The target is a PTS EIIA type-1 domain-containing protein from the Terrabacteria group.

Target sequence: MNFFERIRGTKKRKEAQESGIIYSPLKGTVIPLKEIPDPVFAEGILGFGCGIQPTSEMVYAPFDGAIVQVSDTKHAVGLRSADGTEVLIHVGMDTVEMNGNGFTTFVKTGDNVKKGEKLIEFSISEIEAAGYSSVTAVVVCSVSEAEKIKVLKADEIQTGEALLKVE

Starting minibinder: MLSDEELKELAEKYGFELKIKERDGEPLYFLLAATSDPKIIDEKAEEIVKNAKNEKILYIYDLKLMGIVGEIEKKNN

Structure prediction before any mutation:
Amino acid sequence: MNFFERIRGTKKRKEAQESGIIYSPLKGTVIPLKEIPDPVFAEGILGFGCGIQPTSEMVYAPFDGAIVQVSDTKHAVGLRSADGTEVLIHVGMDTVEMNGNGFTTFVKTGDNVKKGEKLIEFSISEIEAAGYSSVTAVVVCSVSEAEKIKVLKADEIQTGEALLKVE
Amino acid sequence: MLSDEELKELAEKYGFELKIKERDGEPLYFLLAATSDPKIIDEKAEEIVKNAKNEKILYIYDLKLMGIVGEIEKKNN
Repeated sequence: MNFFERIRGTKKRKEAQESGIIYSPLKGTVIPLKEIPDPVFAEGILGFGCGIQPTSEMVYAPFDGAIVQVSDTKHAVGLRSADGTEVLIHVGMDTVEMNGNGFTTFVKTGDNVKKGEKLIEFSISEIEAAGYSSVTAVVVCSVSEAEKIKVLKADEIQTGEALLKVE
Repeated sequence: MLSDEELKELAEKYGFELKIKERDGEPLYFLLAATSDPKIIDEKAEEIVKNAKNEKILYIYDLKLMGIVGEIEKKNN
């Protein structure tokens, strides 16, 4: 049972798919999963993917799909694509502790979104002034095997570039 | 004391998922909780640590808050 199935229940309808590309939701430097400064992400507990040290302050939808969940404290969002790929985007580490300060959301749970639609605006300076890392996790939650997820960039990434591939 | 598989079954009984990773030859336990009731989370996480065979760090992740809400380490004196 994947991450979002534990929240919602046990069954989800699967739809036919063509591609498993996750486009980068923000601009920055790609960080290997194991180097994310948070043990839950670094150990792949929630899924597989990478981190991004951000140089931009707007999270964009990485594909067409639906918003599965927006955290109450506005720091994280989960999405599901039409092909059944589920992605968690978690801005900063331990940023749940900011209680929404430094975050603005543009979507709510249940919304449909298009690739490139605004999801979360955040302040790198507010996150870092609060004492937290701004490294942002982008992980695929819908697979159980790390080898199914390929990180397509090793350094700088622009918003909208291909970031991860589900194989 | 319970095996790792018995600990996973115990966590499942309580509606949690227990994931176990190895770091430096020692297990790390991650408890994924779909409830945000802190009394239930604390009670059940403590029971899991009590039944673990080795000294452990247990990270408690609240799936609804999307964050770590607790950390328990079983220590010998």

All structures, and all verdicts on whether binding rises, falls or holds steady, are computed rather than measured.

## Trial 1

Q: Binder E17, in strand 1, grazes target M1 and R6, while binder Y59, in strand 3, rests on target P39. What verdict describes the predicted effect of E17N/Y59F on binding?

A: None. The starting design remains the baseline, the best so far, on which each trial builds. N17 has no lasting contact, and F59 still meets P39, suggesting that the hydroxyl is dispensable.

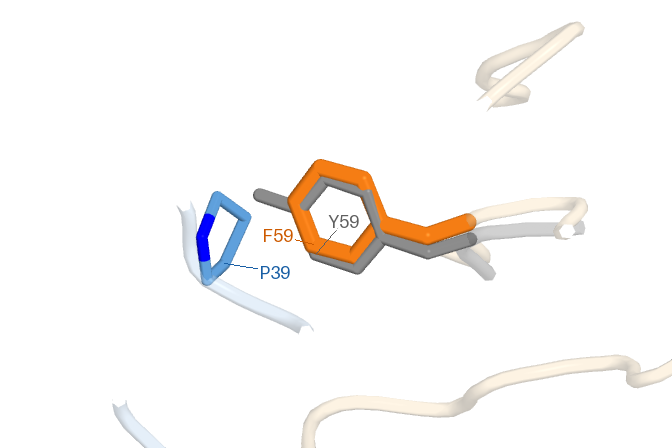
Y59F beside target P39, with the old side chain gray, the new one orange and target residues blue. In every panel, a dashed line is a polar contact in that particular model; the text goes by what most predictions agree on, which may be fewer bonds.

## Trial 2

Q: Binder E55 sits in a loop without steady target contact. Is E55L predicted to undermine what the baseline does well?

A: No, it builds on it, and E55L joins the baseline. L55 makes no steady contact either, but binder R23 gains a hydrogen bond to the backbone of target K34, and binder R23 and L28 settle against target E43. The benefit may be indirect.

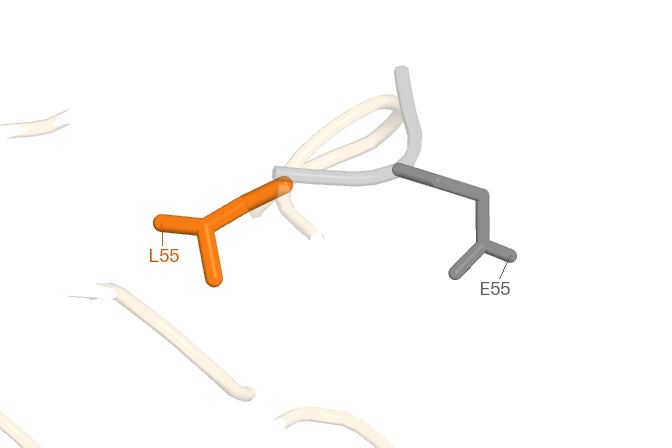
E55L, with no target residue near enough to draw.

## Trial 3

Q: Binder Y59 touches target P39. Binder M66, in strand 4, nestles against target Q69, S71, A76 and V77, with backbone hydrogen bonds to H75 and H90. Is Y59T/M66L expected to hold onto the target as well as before?

A: No, far less well, and it is discarded. No reliable bound arrangement emerges, and this pair alone cannot show which substitution is responsible.

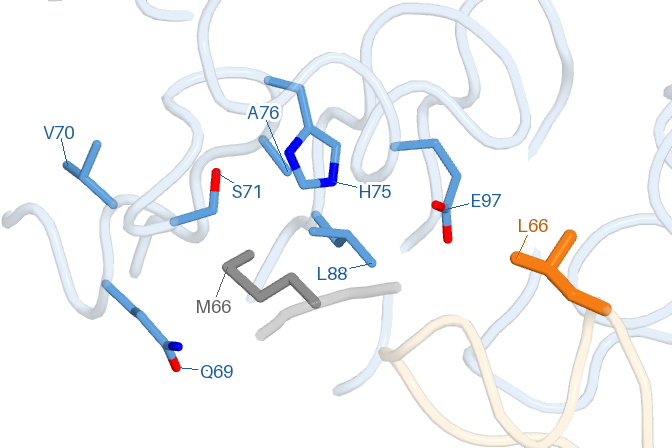
M66L overlaid on the baseline pose, near target Q69, S71, H75 and A76.

## Trial 4

Q: In binder strand 1, E22 brushes target E43, while R23 forms a salt bridge with E43 and bonds to the backbone of target K34. What is the predicted consequence of E22D/R23Q?

A: Decline, and a steep one, so the baseline stands. The binder cannot be placed with confidence. Losing the positive charge opposite E43 is a plausible cause, though E22D may contribute.

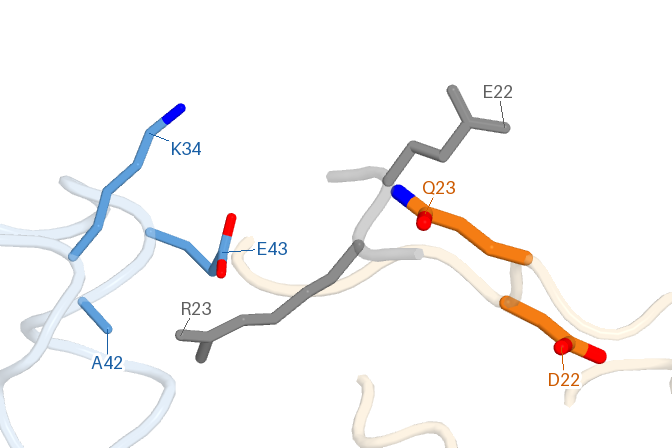
E22D/R23Q overlaid on the baseline pose, with target K34, A42 and E43.

## Trial 5

Q: Binder M66 uses its side chain around target A76 and its backbone at target H75 and H90. Does M66P undermine the baseline's modelled binding?

A: Yes, it does, and M66 stays. The binder shifts, and P66 keeps only the H75 bond and the A76 contact. Binder R23 also loses its bond to target K34. Proline's short reach and missing backbone NH probably both matter.

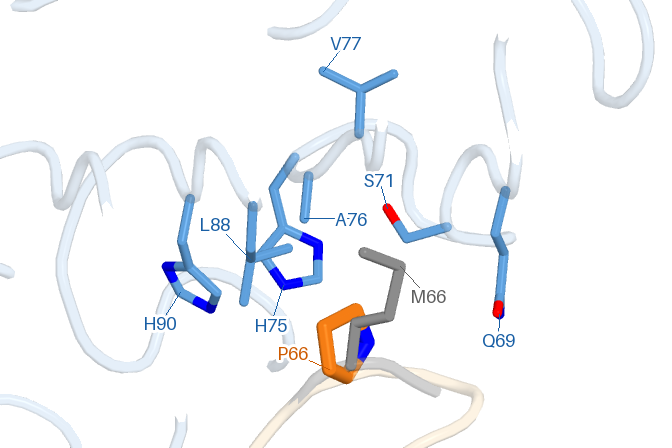
M66P among target Q69, S71, H75, A76, V77 and H90.

## Trial 6

Q: Binder F30, in strand 2, covers target P39, V40, E43 and I45. Binder Y61, in strand 3, meets target V40 and L46. Is F30V/Y61M predicted to hold on as well as the baseline?

A: No, much less well, so neither is kept. Its placement is uncertain. Removing both rings may leave this largely nonpolar patch poorly covered, but their effects cannot be separated.

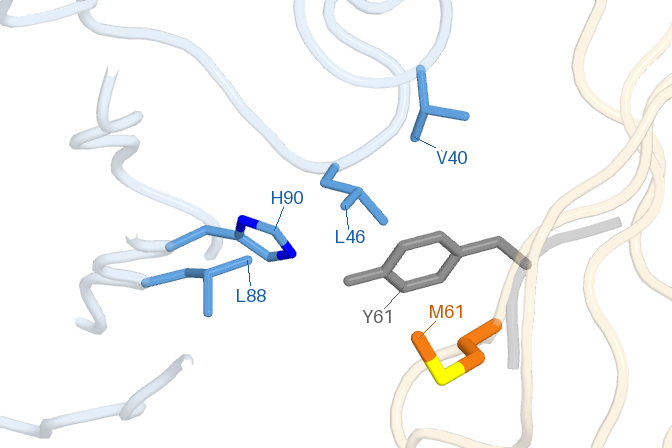
Y61M overlaid on the baseline pose, with target V40, L46, L88 and H90.

## Trial 7

Q: F30N changes only the binder ring lying over target P39, V40, E43 and I45. Which word sums up the computed effect on binding?

A: Decline. The drop is large, no convincing complex forms, and F30 stays. A small polar amide is probably a poor replacement for a broad hydrophobic surface.

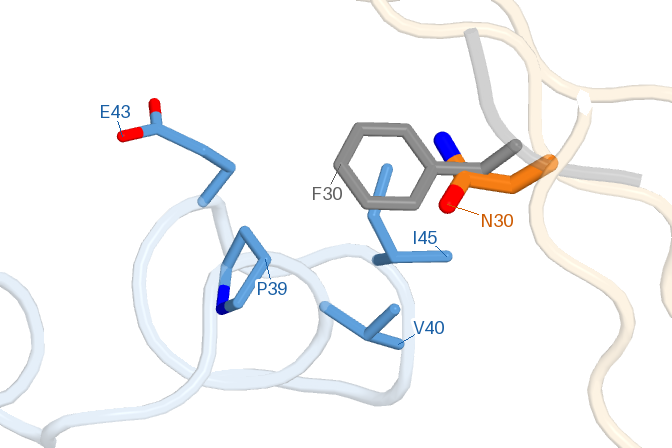
F30N facing target P39, V40, E43 and I45.

## Trial 8

Q: Binder K21, in strand 1, lies along target E43 and I45. Is K21H expected to undermine the interface?

A: Yes, severely, and it is dropped. The model finds no dependable fit. Lysine's flexible chain may follow I45 while bringing positive charge near E43, which a shorter, mostly neutral histidine would struggle to do.

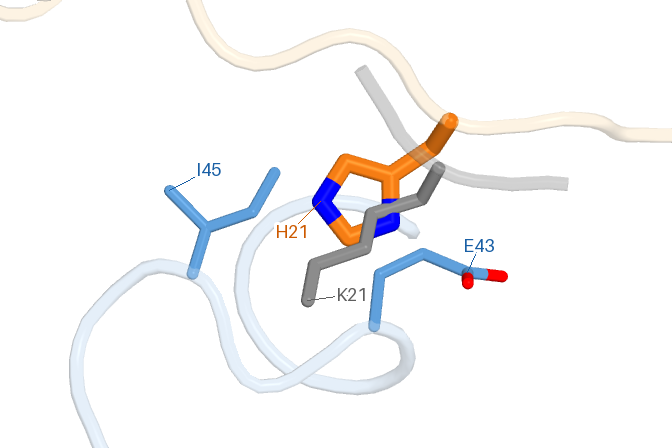
K21H beside target E43 and I45.

## Trial 9

Q: Binder L32, in strand 2, leans on target I45. With L32W, does the modelled binder hold on as well as before?

A: No, it holds far less well, so L32 remains. There is no trustworthy pose to inspect, but the bulky indole may overfill the space beside I45.

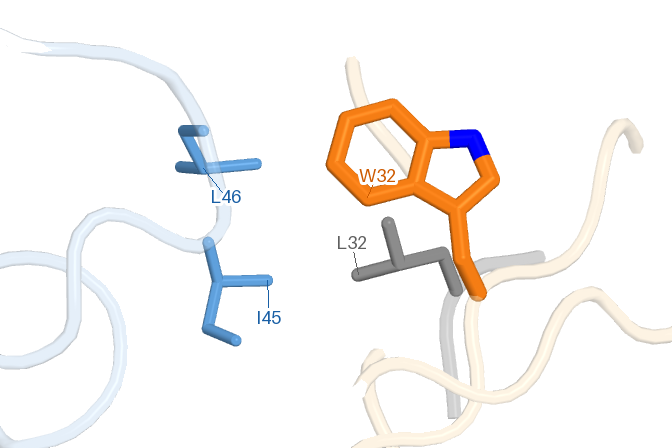
L32W overlaid on the baseline pose, with target I45 and L46.

## Trial 10

Q: Binder M66 fits against target Q69, S71, A76 and V77. What does M66L alone do to predicted binding?

A: Decline. Even without Y59T, the loss is large and the pose unresolved, so M66 is retained. Since leucine and proline both fare poorly, this site seems to favor methionine's long, flexible, unbranched shape.

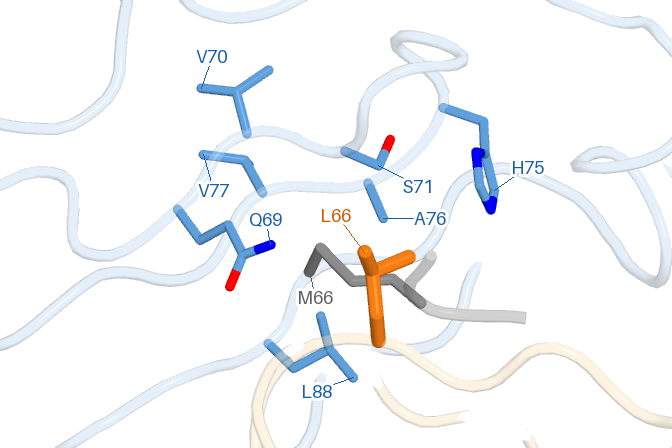
M66L among target Q69, S71, H75, A76 and V77.

## Trial 11

Q: Binder R23 pairs with target E43, and binder F30 spans the patch from target P39 to I45. Does R23W/F30R undermine predicted binding?

A: Yes, badly, and the baseline is unchanged. No clear docking position emerges. The pair removes a salt-bridge partner and puts charge on a mostly nonpolar surface, and either could be costly.

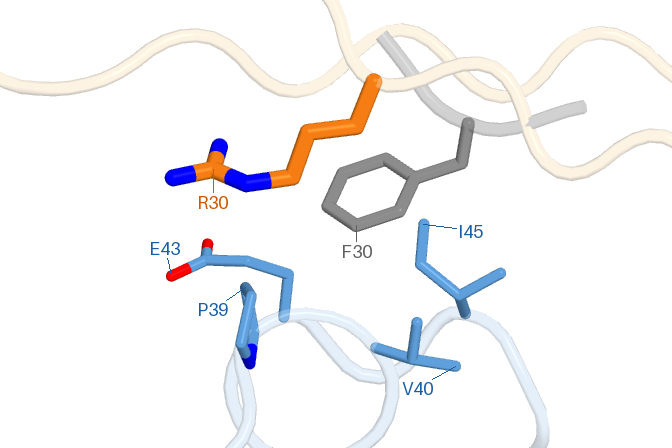
F30R overlaid on the baseline pose, with target P39, V40, E43 and I45.

## Trial 12

Q: Binder I68, in strand 4, touches target V40, as does binder F30. Is F30I/I68Y expected to keep the baseline's hold on the target?

A: No, it holds on less well and is set aside. I30 keeps target V40 and I45 but loses P39 and E43, while Y68 only skims target D94, V96 and E97. Binder R23 gains contact with P39, but binder K19 and R23 lose their bonds to the target backbone, and binder L28 leaves E43. Poorer packing at either substituted site could explain the drop.

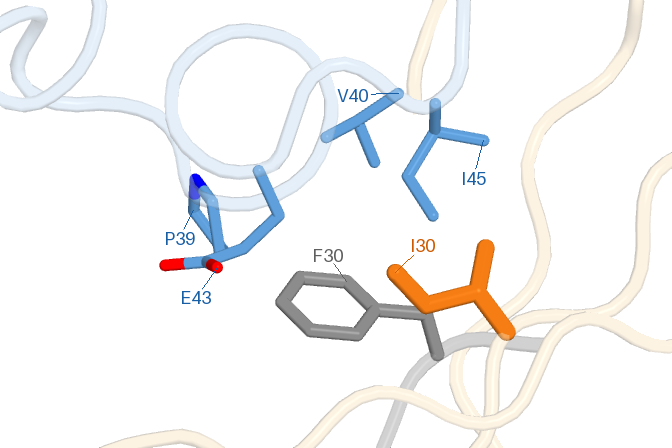
F30I against target P39, V40, E43 and I45.

## Trial 13

Q: Binder K19, in strand 1, lies against target I45 and hydrogen-bonds to its backbone. What verdict gives the predicted result of K19L?

A: Decline. It is a sharp one, with no reliable placement, and K19 stays. Leucine's side chain cannot donate a hydrogen bond, which suggests that nonpolar contact alone is insufficient here.

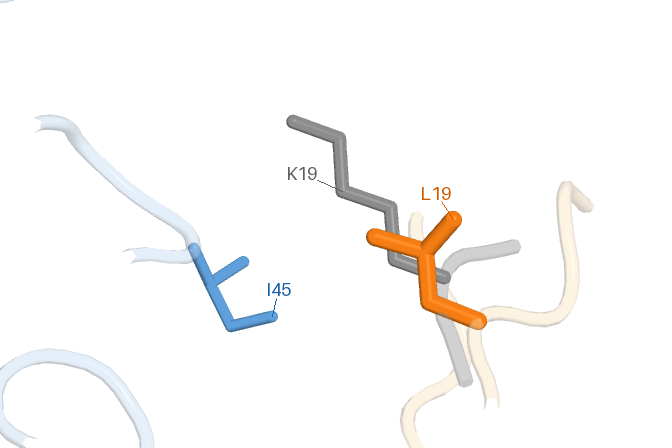
K19L next to target I45.

## Trial 14

Q: Binder Y29, in strand 2, has no persistent target contact. Does Y29F undermine the computed interaction?

A: Yes, greatly, so Y29 is kept. The bound position becomes uncertain, and the interface contacts do not explain why.

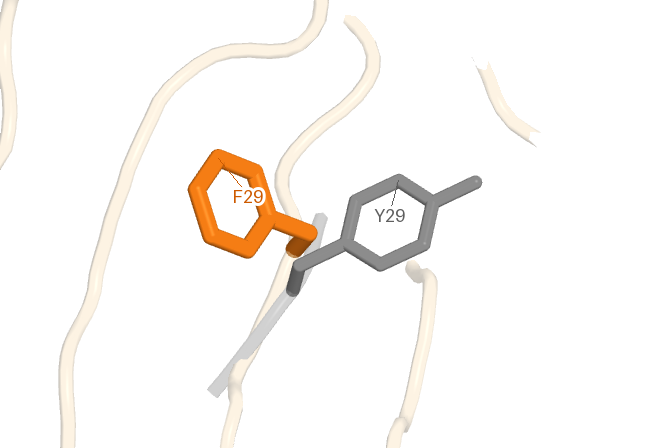
Y29F, with no target residue within drawing range.

## Trial 15

Q: Binder Y61 rests on target V40 and L46, and binder K64, in a loop, bonds through its backbone to target Q69. Is Y61F/K64E predicted to hold on as well as before?

A: Yes, and even better, so both enter the baseline. F61 keeps the old contacts and adds target F4. E64 retains the Q69 bond and gains a hydrogen bond to target N2, although it approaches the like charge of target E5. The more hydrophobic ring, the new bond or both may account for the gain.

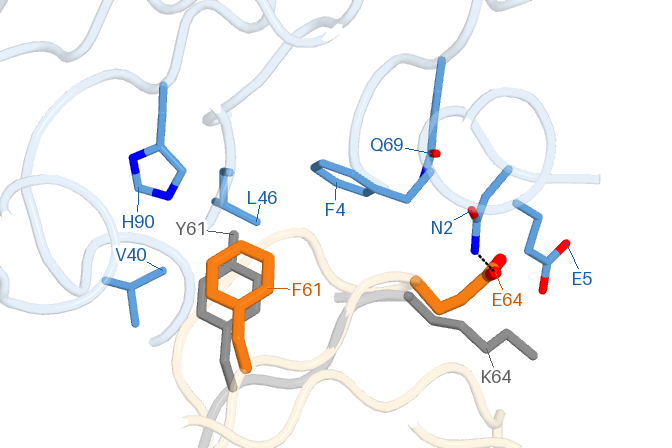
Y61F/K64E with target N2, F4, E5, V40, L46 and Q69.

## Trial 16

Q: Binder I68 makes a nonpolar contact with target V40. What is the expected binding consequence of I68R?

A: Improvement. The gain is large, and I68R is carried forward. R68 lies against target D38 and V40 and forms salt bridges with target D38 and D94. Its long stem apparently preserves packing while its charged tip engages acids that neither isoleucine nor tyrosine can neutralize.

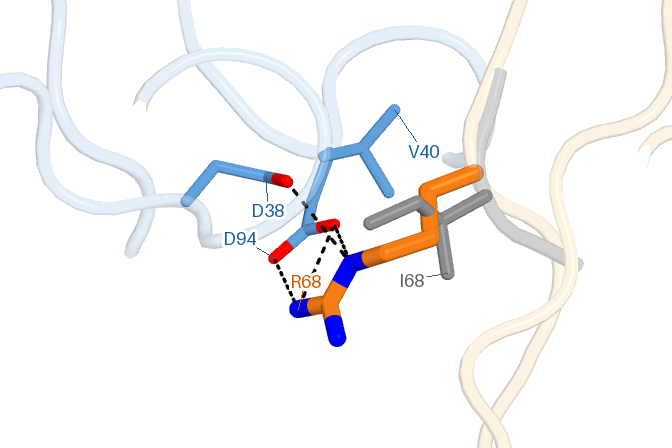
I68R with target D38, V40 and D94.

## Trial 17

Q: Binder L28, in strand 2, sits against target E43. Is L28M predicted to undermine the baseline?

A: No, it keeps pace, and the baseline retains L28. M28 makes the same contact, so either nonpolar side chain seems adequate.

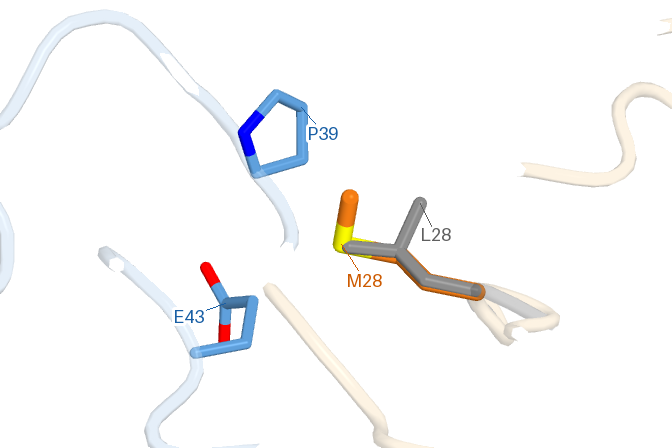
L28M near target P39 and E43.

## Trial 18

Q: Binder L65, in a loop, lightly touches target S71, T73, H75 and V96. Does L65N hold on as well as before in the model?

A: Yes, about as well, and the baseline stays. N65 grazes the same residues plus target D72, while binder M66 trades target V77 for V70. Such glancing contacts at position 65 probably contribute little.

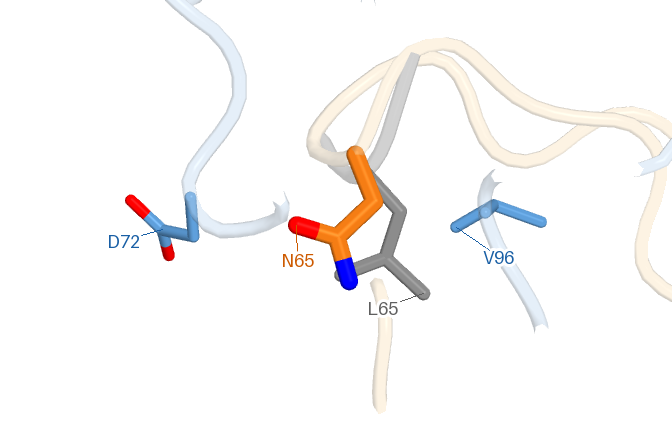
L65N near target D72 and V96.

## What the target favors

The best design carries E55L/Y61F/K64E/I68R. It has a confidently modelled interface and is predicted to bind far better than the start.

Final sequence: MLSDEELKELAEKYGFELKIKERDGEPLYFLLAATSDPKIIDEKAEEIVKNAKNLKILYIFDLELMGRVGEIEKKNN

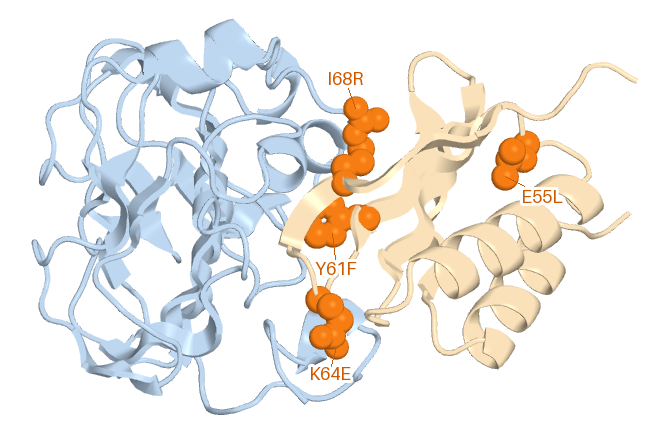
The final complex, with the target pale blue, the binder pale orange and the E55L/Y61F/K64E/I68R side chains as orange spheres.

The predictions favor a hydrophobic strand surface over target P39, V40, I45 and L46, supplied by aromatic binder residues F30, Y59 and F61 and the smaller L32. Beside it, they favor a flexible methionine at binder position 66, reaching toward target A76 while its backbone bonds to target H75 and H90.

Around this core, long, positively charged binder side chains fare best: K19 at the backbone of target I45, K21 and R23 at target E43, and R68, the largest gain, bridging target D38 and D94. Binder L55 and Y29 are also favored despite lacking steady contacts, while F61 and E64 are supported only as a pair. Binder positions 17, 28, 59 and 65 tolerate at least some change.

The predictions argue against a small polar residue at binder position 30, extra bulk at 32, branching or proline at 66, and replacing the lysines at 19 and 21 with shorter, neutral side chains.